The target was the F subunit of a vacuolar H+-transporting two-sector ATPase: MERALVVGRDLFVDLWSLLGFEPIECPHPKAFGSIWNTLIEEDVSLVLLEERWFSQVPEIFKRRIEKMTRPSWVVLPSFSLPEEGGSFDG

The starting design was an 89-residue helical minibinder: SGVAIAMLLAALARLRNFIANFAEAPPSERRARKRFVKRFLKEVNGEDEDDEDDEVEDEEVIRVLRPLLRQLSRFVAKAIAKLIAKANQ

The site was largely hydrophobic, with acidic residues at its margins. Binder helix 1 lay against the target's strand residues A4 and L46 and reached L19. Helix 2 set F36 among the target's helical L11, L15 and L18, while binder R39 formed salt bridges with target D10 and D14. Helix 3 covered the target's W16, V74 and the loop around F79.

All structures and changes in binding described here were computed, and none was measured. Each mutant was built on and compared with the template, meaning the best design up to that point.

The first mutant combined L8E, L72V and L83Y, and predicted affinity decreased sharply. The original leucines had touched hydrophobic parts of the target: L8 met L46, L72 met L15, W16 and F79, and L83 met V74. The mutant could not be placed reliably, so its contacts were unknown. Burying a charge at position 8 was a plausible cost, though the other swaps may have contributed.

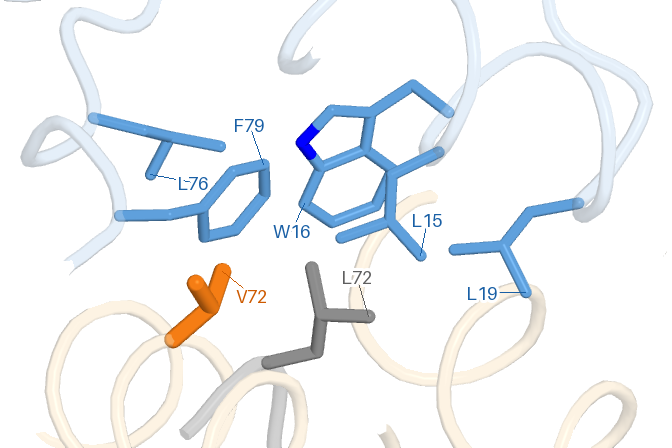
L72V is shown with the old side chain in gray, the new one in orange, and target residues including L15, W16 and F79 in blue. The close-ups each come from a single predicted structure, whose polar contacts are dashed; only those that persist from model to model count as bonds in the text.

With L15M, A32Y and V76L, predicted binding stayed about the same. Binder M15 reached target W16 as well as L19, Y32 settled against target L18, and binder L76 kept the valine's contact with W16. Elsewhere, binder R33 left L18 and Q71 lost its hydrogen bond to the backbone of target S80. Gains and losses may have cancelled, and the starting design remained the template.

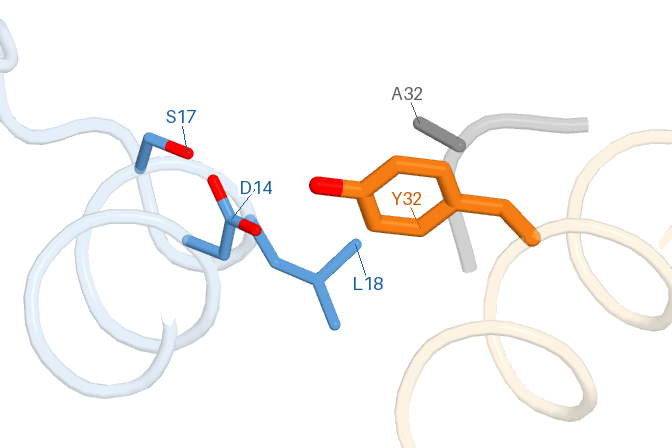
A32Y is shown beside target D14, S17 and L18.

R14K with F40Y scored level with the template. The tyrosine gave up target L11 but touched F79 and hydrogen-bonded to the S80 backbone, while the lysine only grazed target L19, where arginine had rested. A new hydrogen bond need not bring a net gain, since both partners must first shed water. Neither swap was kept.

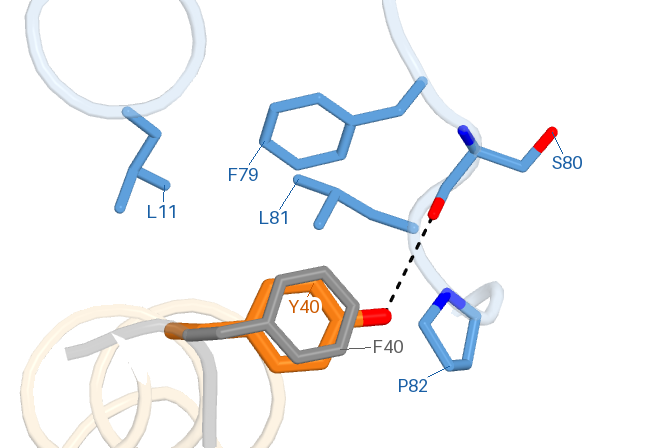
F40Y appears with target L11, F79, S80 and L81.

The pair R39K and F75S was predicted to improve binding. Lysine preserved the salt bridges to target D10 and D14 and added packing against D10 and L11, a sensible fit for a charged tip on a hydrocarbon stem. Serine kept the phenylalanine's contact with target P77 but lost F79, which offered no obvious explanation for a gain. Neither swap could be credited alone, and both entered the template.

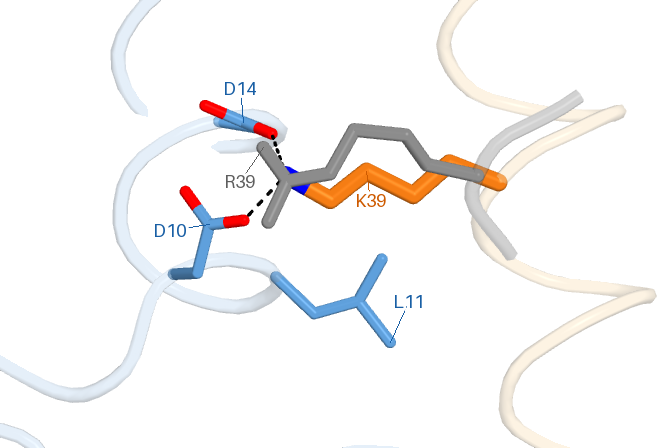
R39K is drawn with target D10, L11 and D14.

Next came V44A, P67M and R70A, and predicted affinity increased. In helix 3, P67 had made no lasting contact, whereas methionine reached target L81. Replacing proline may also have steadied the helix, because proline lacks the backbone hydrogen that helical bonding needs. Binder A44 still touched L81, and position 70 had no stable partner before or after. All three swaps were carried forward.

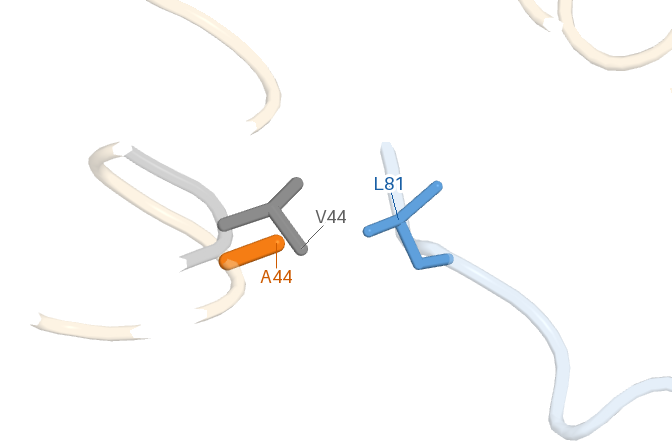
V44A is shown next to target L81.

A mutant bearing A4W and F36M scored below the template. The tryptophan retained target L46 and added packing and a hydrogen bond with S72. Methionine, however, held only target L15 and L18, whereas the phenylalanine ring had also covered L11 and D14. Thinner coverage may have outweighed the additions, or the bulky tryptophan may have carried its own cost. The template was unchanged.

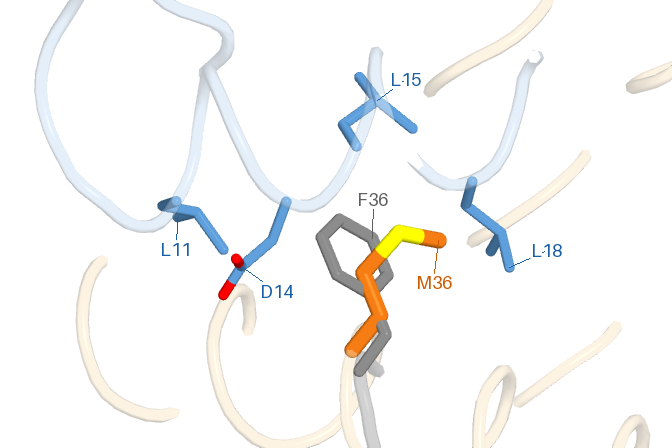
F36M appears among target L11, D14, L15 and L18.

E43R and M67P together were predicted to impair binding severely. Binder E43 had only brushed target L11, and arginine both leaned on it and formed a salt bridge with D10, which looked favorable. But the restored proline lost target L81, and binder L8 and A11 came away from target W16. The mutant was dropped. Its result fitted the idea that replacing P67 had mattered, although harm from R43 could not be excluded.

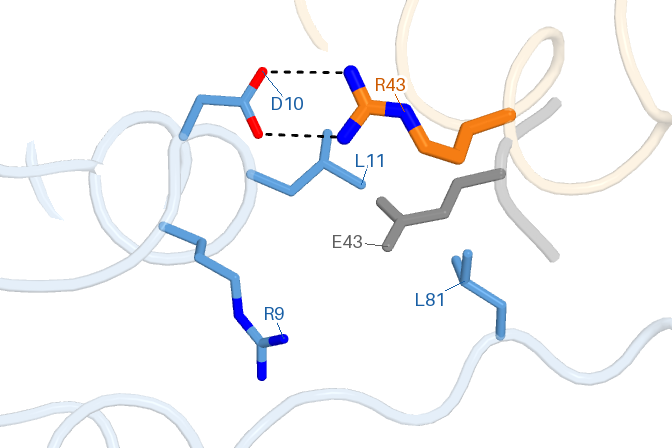
E43R is shown with target R9, D10, L11 and L81.

Predicted affinity decreased steeply with V3R and A11Y. The new arginine added a salt bridge to target E2. Binder A11 had sat against target W16 and L19, while tyrosine lay against L19, G20 and F21. Nearby, binder A4 lost target L46, and M7 lost target R3 and S45. The large ring may have wedged helix 1 away from the strands, at a cost that the salt bridge did not repay. Both swaps were discarded.

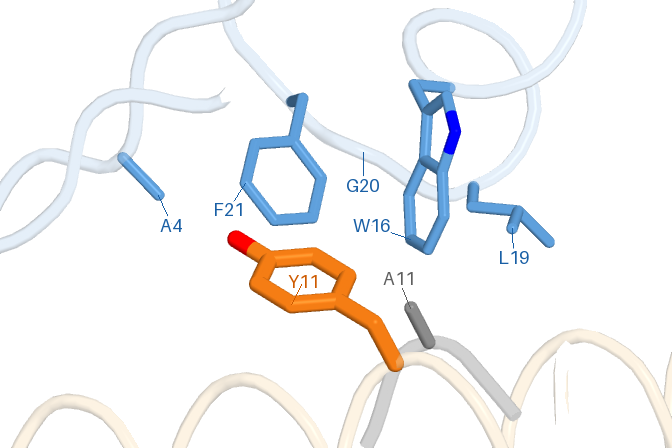
A11Y is drawn near target W16, L19, G20 and F21.

The combination of L15W, R63K and A79M scored far below the template and was set aside. Tryptophan reached target L15 in addition to L19, and methionine packed against target V74 and L76, which alanine had scarcely reached. Position 63 stayed out of contact, and binder M7 lost target R3. These contacts did not explain so large a drop, though strain from the larger side chains was one possibility.

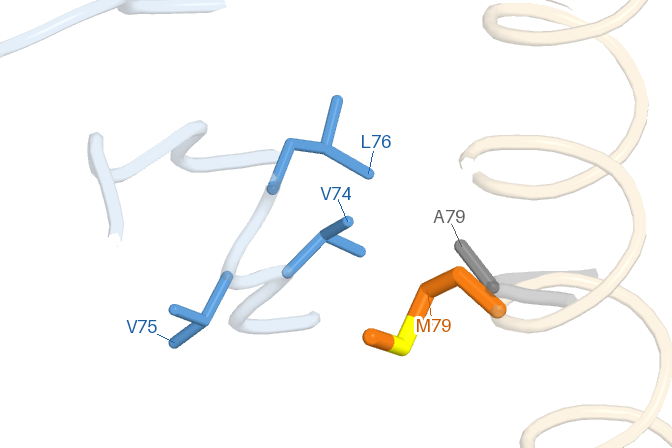
A79M is shown alongside target V74, V75 and L76.

When L8Y was paired with F36L, predicted affinity decreased greatly. In the template, L8 nestled against target W16 and L46, and F36 spanned the target helix from L11 to L18. No dependable arrangement of the mutant complex emerged, and the template stood. The earlier mutant containing L8E had behaved similarly, which cast suspicion on position 8 without isolating it.

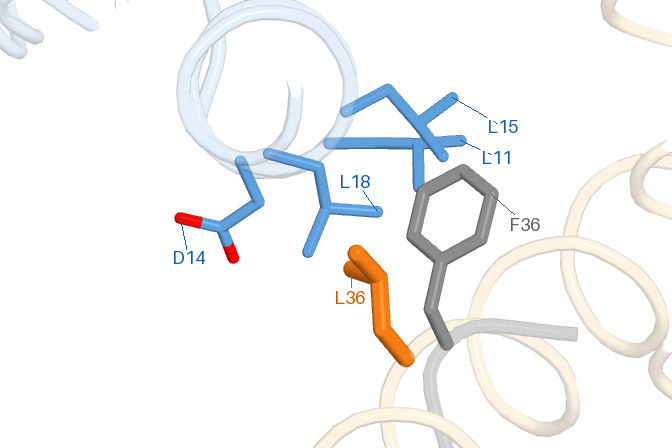
F36L appears with target L11, D14, L15 and L18.

M7W, F18M and Q71F left predicted affinity essentially unchanged. Position 7 exchanged target E2 and S45 for F21, and binder M18 touched target L18 and L19 just as phenylalanine had. F71 traded the glutamine's hydrogen bond to S80 for packing along target P77, S78 and F79. That hydrogen bond therefore seemed replaceable in this combination, but the swaps were not adopted.

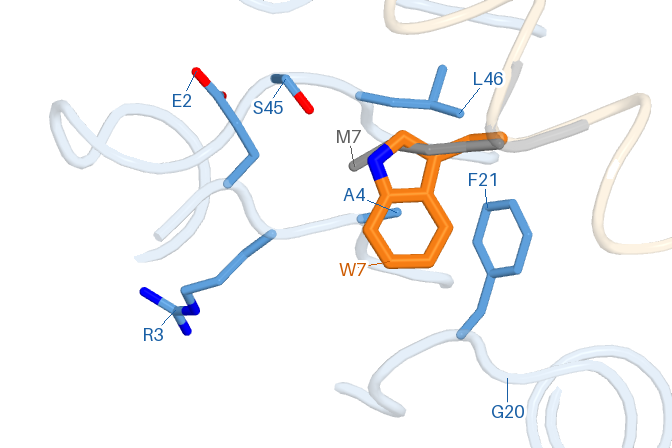
M7W is shown with target residues including R3, A4, F21 and L46.

K39R and A44V, which restored two starting residues, scored about the same as the template. Arginine kept the salt bridge to target D14 while losing L11, and valine touched target L81 as alanine had. Reversions help to apportion credit: this one suggested that the earlier gains owed more to F75S and to P67M or R70A. The template retained K39 and A44.

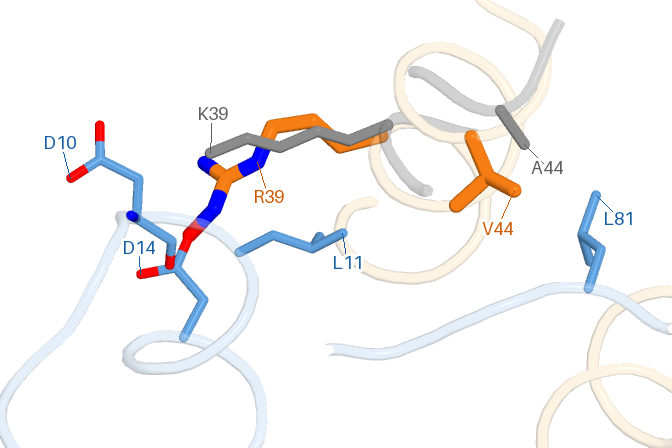
K39R and A44V are drawn with target D10, L11, D14 and L81.

Introducing R63Y and L72I made no appreciable difference to predicted binding. Tyrosine just skimmed target P82 from a position that had lacked a steady partner. Isoleucine held target W16 and F79 but not L15, suggesting that position 72 could accept a differently branched hydrophobic side chain of the same size. Neither swap was taken forward.

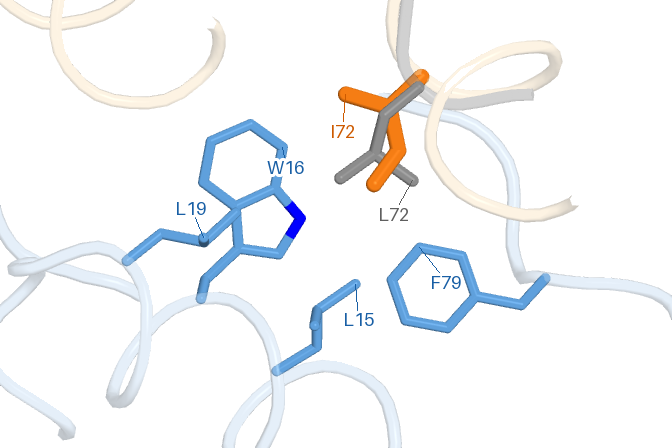
L72I appears beside target L15, W16, L19 and F79.

L8K with Q71E was predicted to impair binding heavily, and the binder shifted on the target. Lysine left the leucine's partners, target W16 and L46, to touch L76 and hydrogen-bond to the V75 backbone. Glutamate kept the bond to the target S80 backbone and added another to that serine, but binder V3 and M7 lost target E2. A charge at hydrophobic position 8 may have driven the rearrangement. The mutant was rejected.

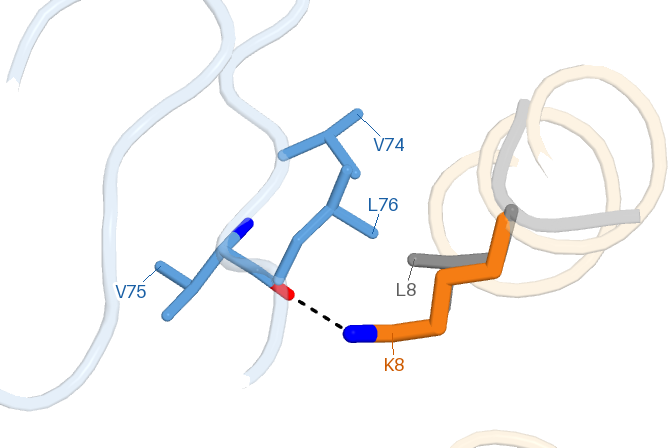
L8K is shown near target V74, V75 and L76, with the old binder laid onto the new pose.

The M7R and F36I mutant scored on a par with the template and did not replace it. Arginine gave up much of the methionine's packing, keeping target A4 and hydrogen-bonding to the E2 backbone. Isoleucine covered only target D14 and L15, while binder F40 also gained target L15, perhaps in compensation. A ring at position 36 thus appeared dispensable here, so its loss alone was a doubtful explanation for the mutants containing F36M and F36L.

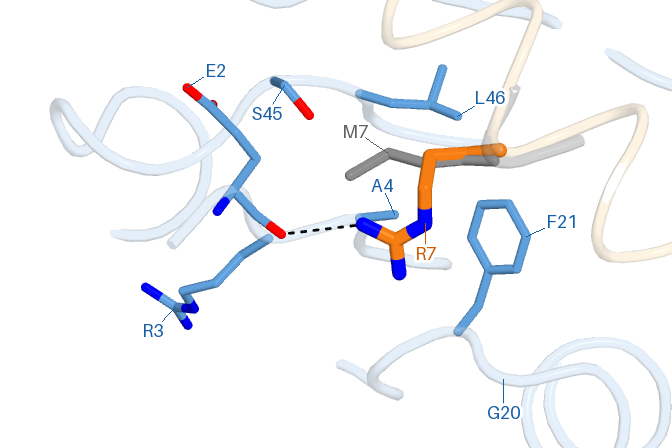
M7R is drawn with target residues including E2, A4 and L46.

For M7F, F18W and V76L, predicted affinity decreased. Binder F7 kept target E2, R3 and A4 but lost S45 and L46. W18 added target L15, and the new leucine added target L76, yet binder L15 and L72 lost their hold on target L19 and L15, respectively. Since V76L and other large residues at position 7 had been tolerated, crowding from W18 or from the combination was a reasonable guess. The template stayed in place.

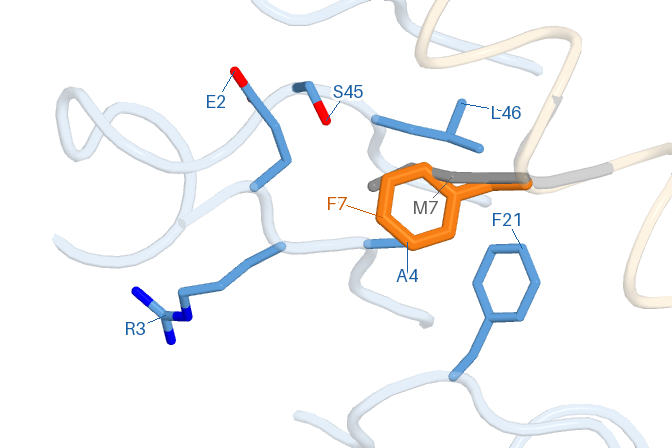
M7F appears with target E2, R3, A4, S45 and L46.

R33Y together with K42R scored above the template, and both swaps were kept. Binder R33 had no persistent contact in the template, whereas tyrosine rested on target L18, a leucine well suited to an aromatic face. Position 42 made no steady contact with either side chain. The gain came even though binder F18 lost target L18 and L19, and L72 lost target L15. Tyrosine was the likelier contributor, but it was not tested alone.

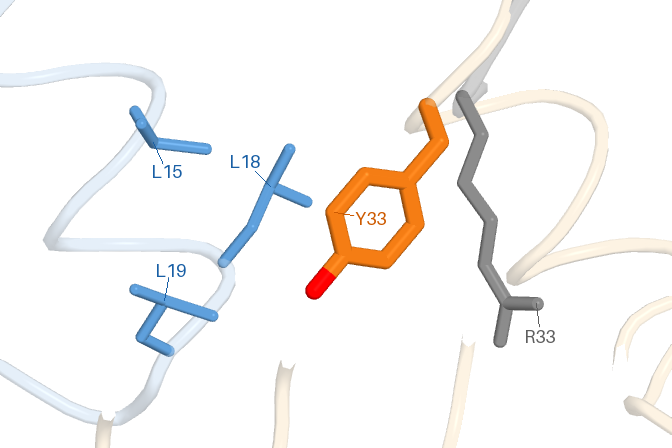
R33Y is shown beside target L15, L18 and L19.

That mutant was the best design overall. It carried R33Y, K42R, R39K, V44A, P67M, R70A and F75S, had a confidently modelled interface, and scored far above the starting design in predicted binding.

Its sequence was: SGVAIAMLLAALARLRNFIANFAEAPPSERRAYKRFVKKFLREANGEDEDDEDDEVEDEEVIRVLRMLLAQLSRSVAKAIAKLIAKANQ

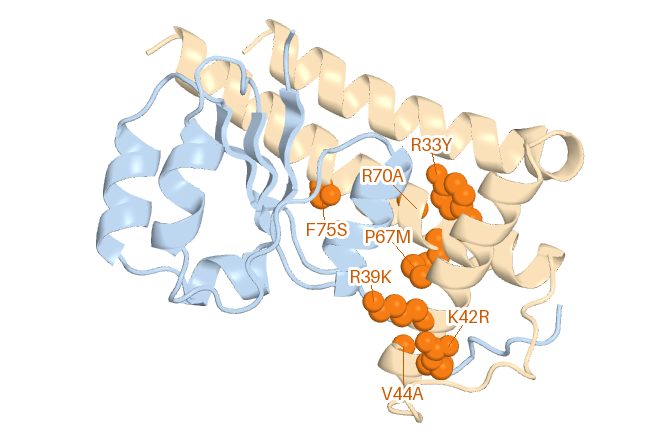
The whole final complex is shown with the target in pale blue, the binder in pale orange, and side chains that differ from the start as orange spheres.

Taken together, the predictions favored a binder that covered this target's hydrophobic surface with side chains of fitting size. On helix 1, that meant leucine at position 8 against target W16 and L46, flanked by small residues at 4 and 11. Every mutant that replaced L8 scored far lower, although each carried other swaps too. Position 7, facing the target's strands, was more permissive.

On helix 2, the preferred design had tyrosine at 33 against target L18, hydrophobic residues at 36 and 40 over the patch around target L11, and a positive charge at 39 beside target D10 and D14, where lysine or arginine seemed to serve. On helix 3, it had methionine at 67 by the target's L81 and P82, a small serine at 75 against P77, and aliphatic residues at 72 and 76 on W16 and at 83 on V74.

The predictions disfavored combinations that put a charge or tyrosine at binder position 8, returned proline to 67, or added much bulk at 4, 11, 18, or 15 and 79 together. Extra salt bridges and hydrogen bonds did not raise predicted affinity in mutants that lost their existing hydrophobic packing.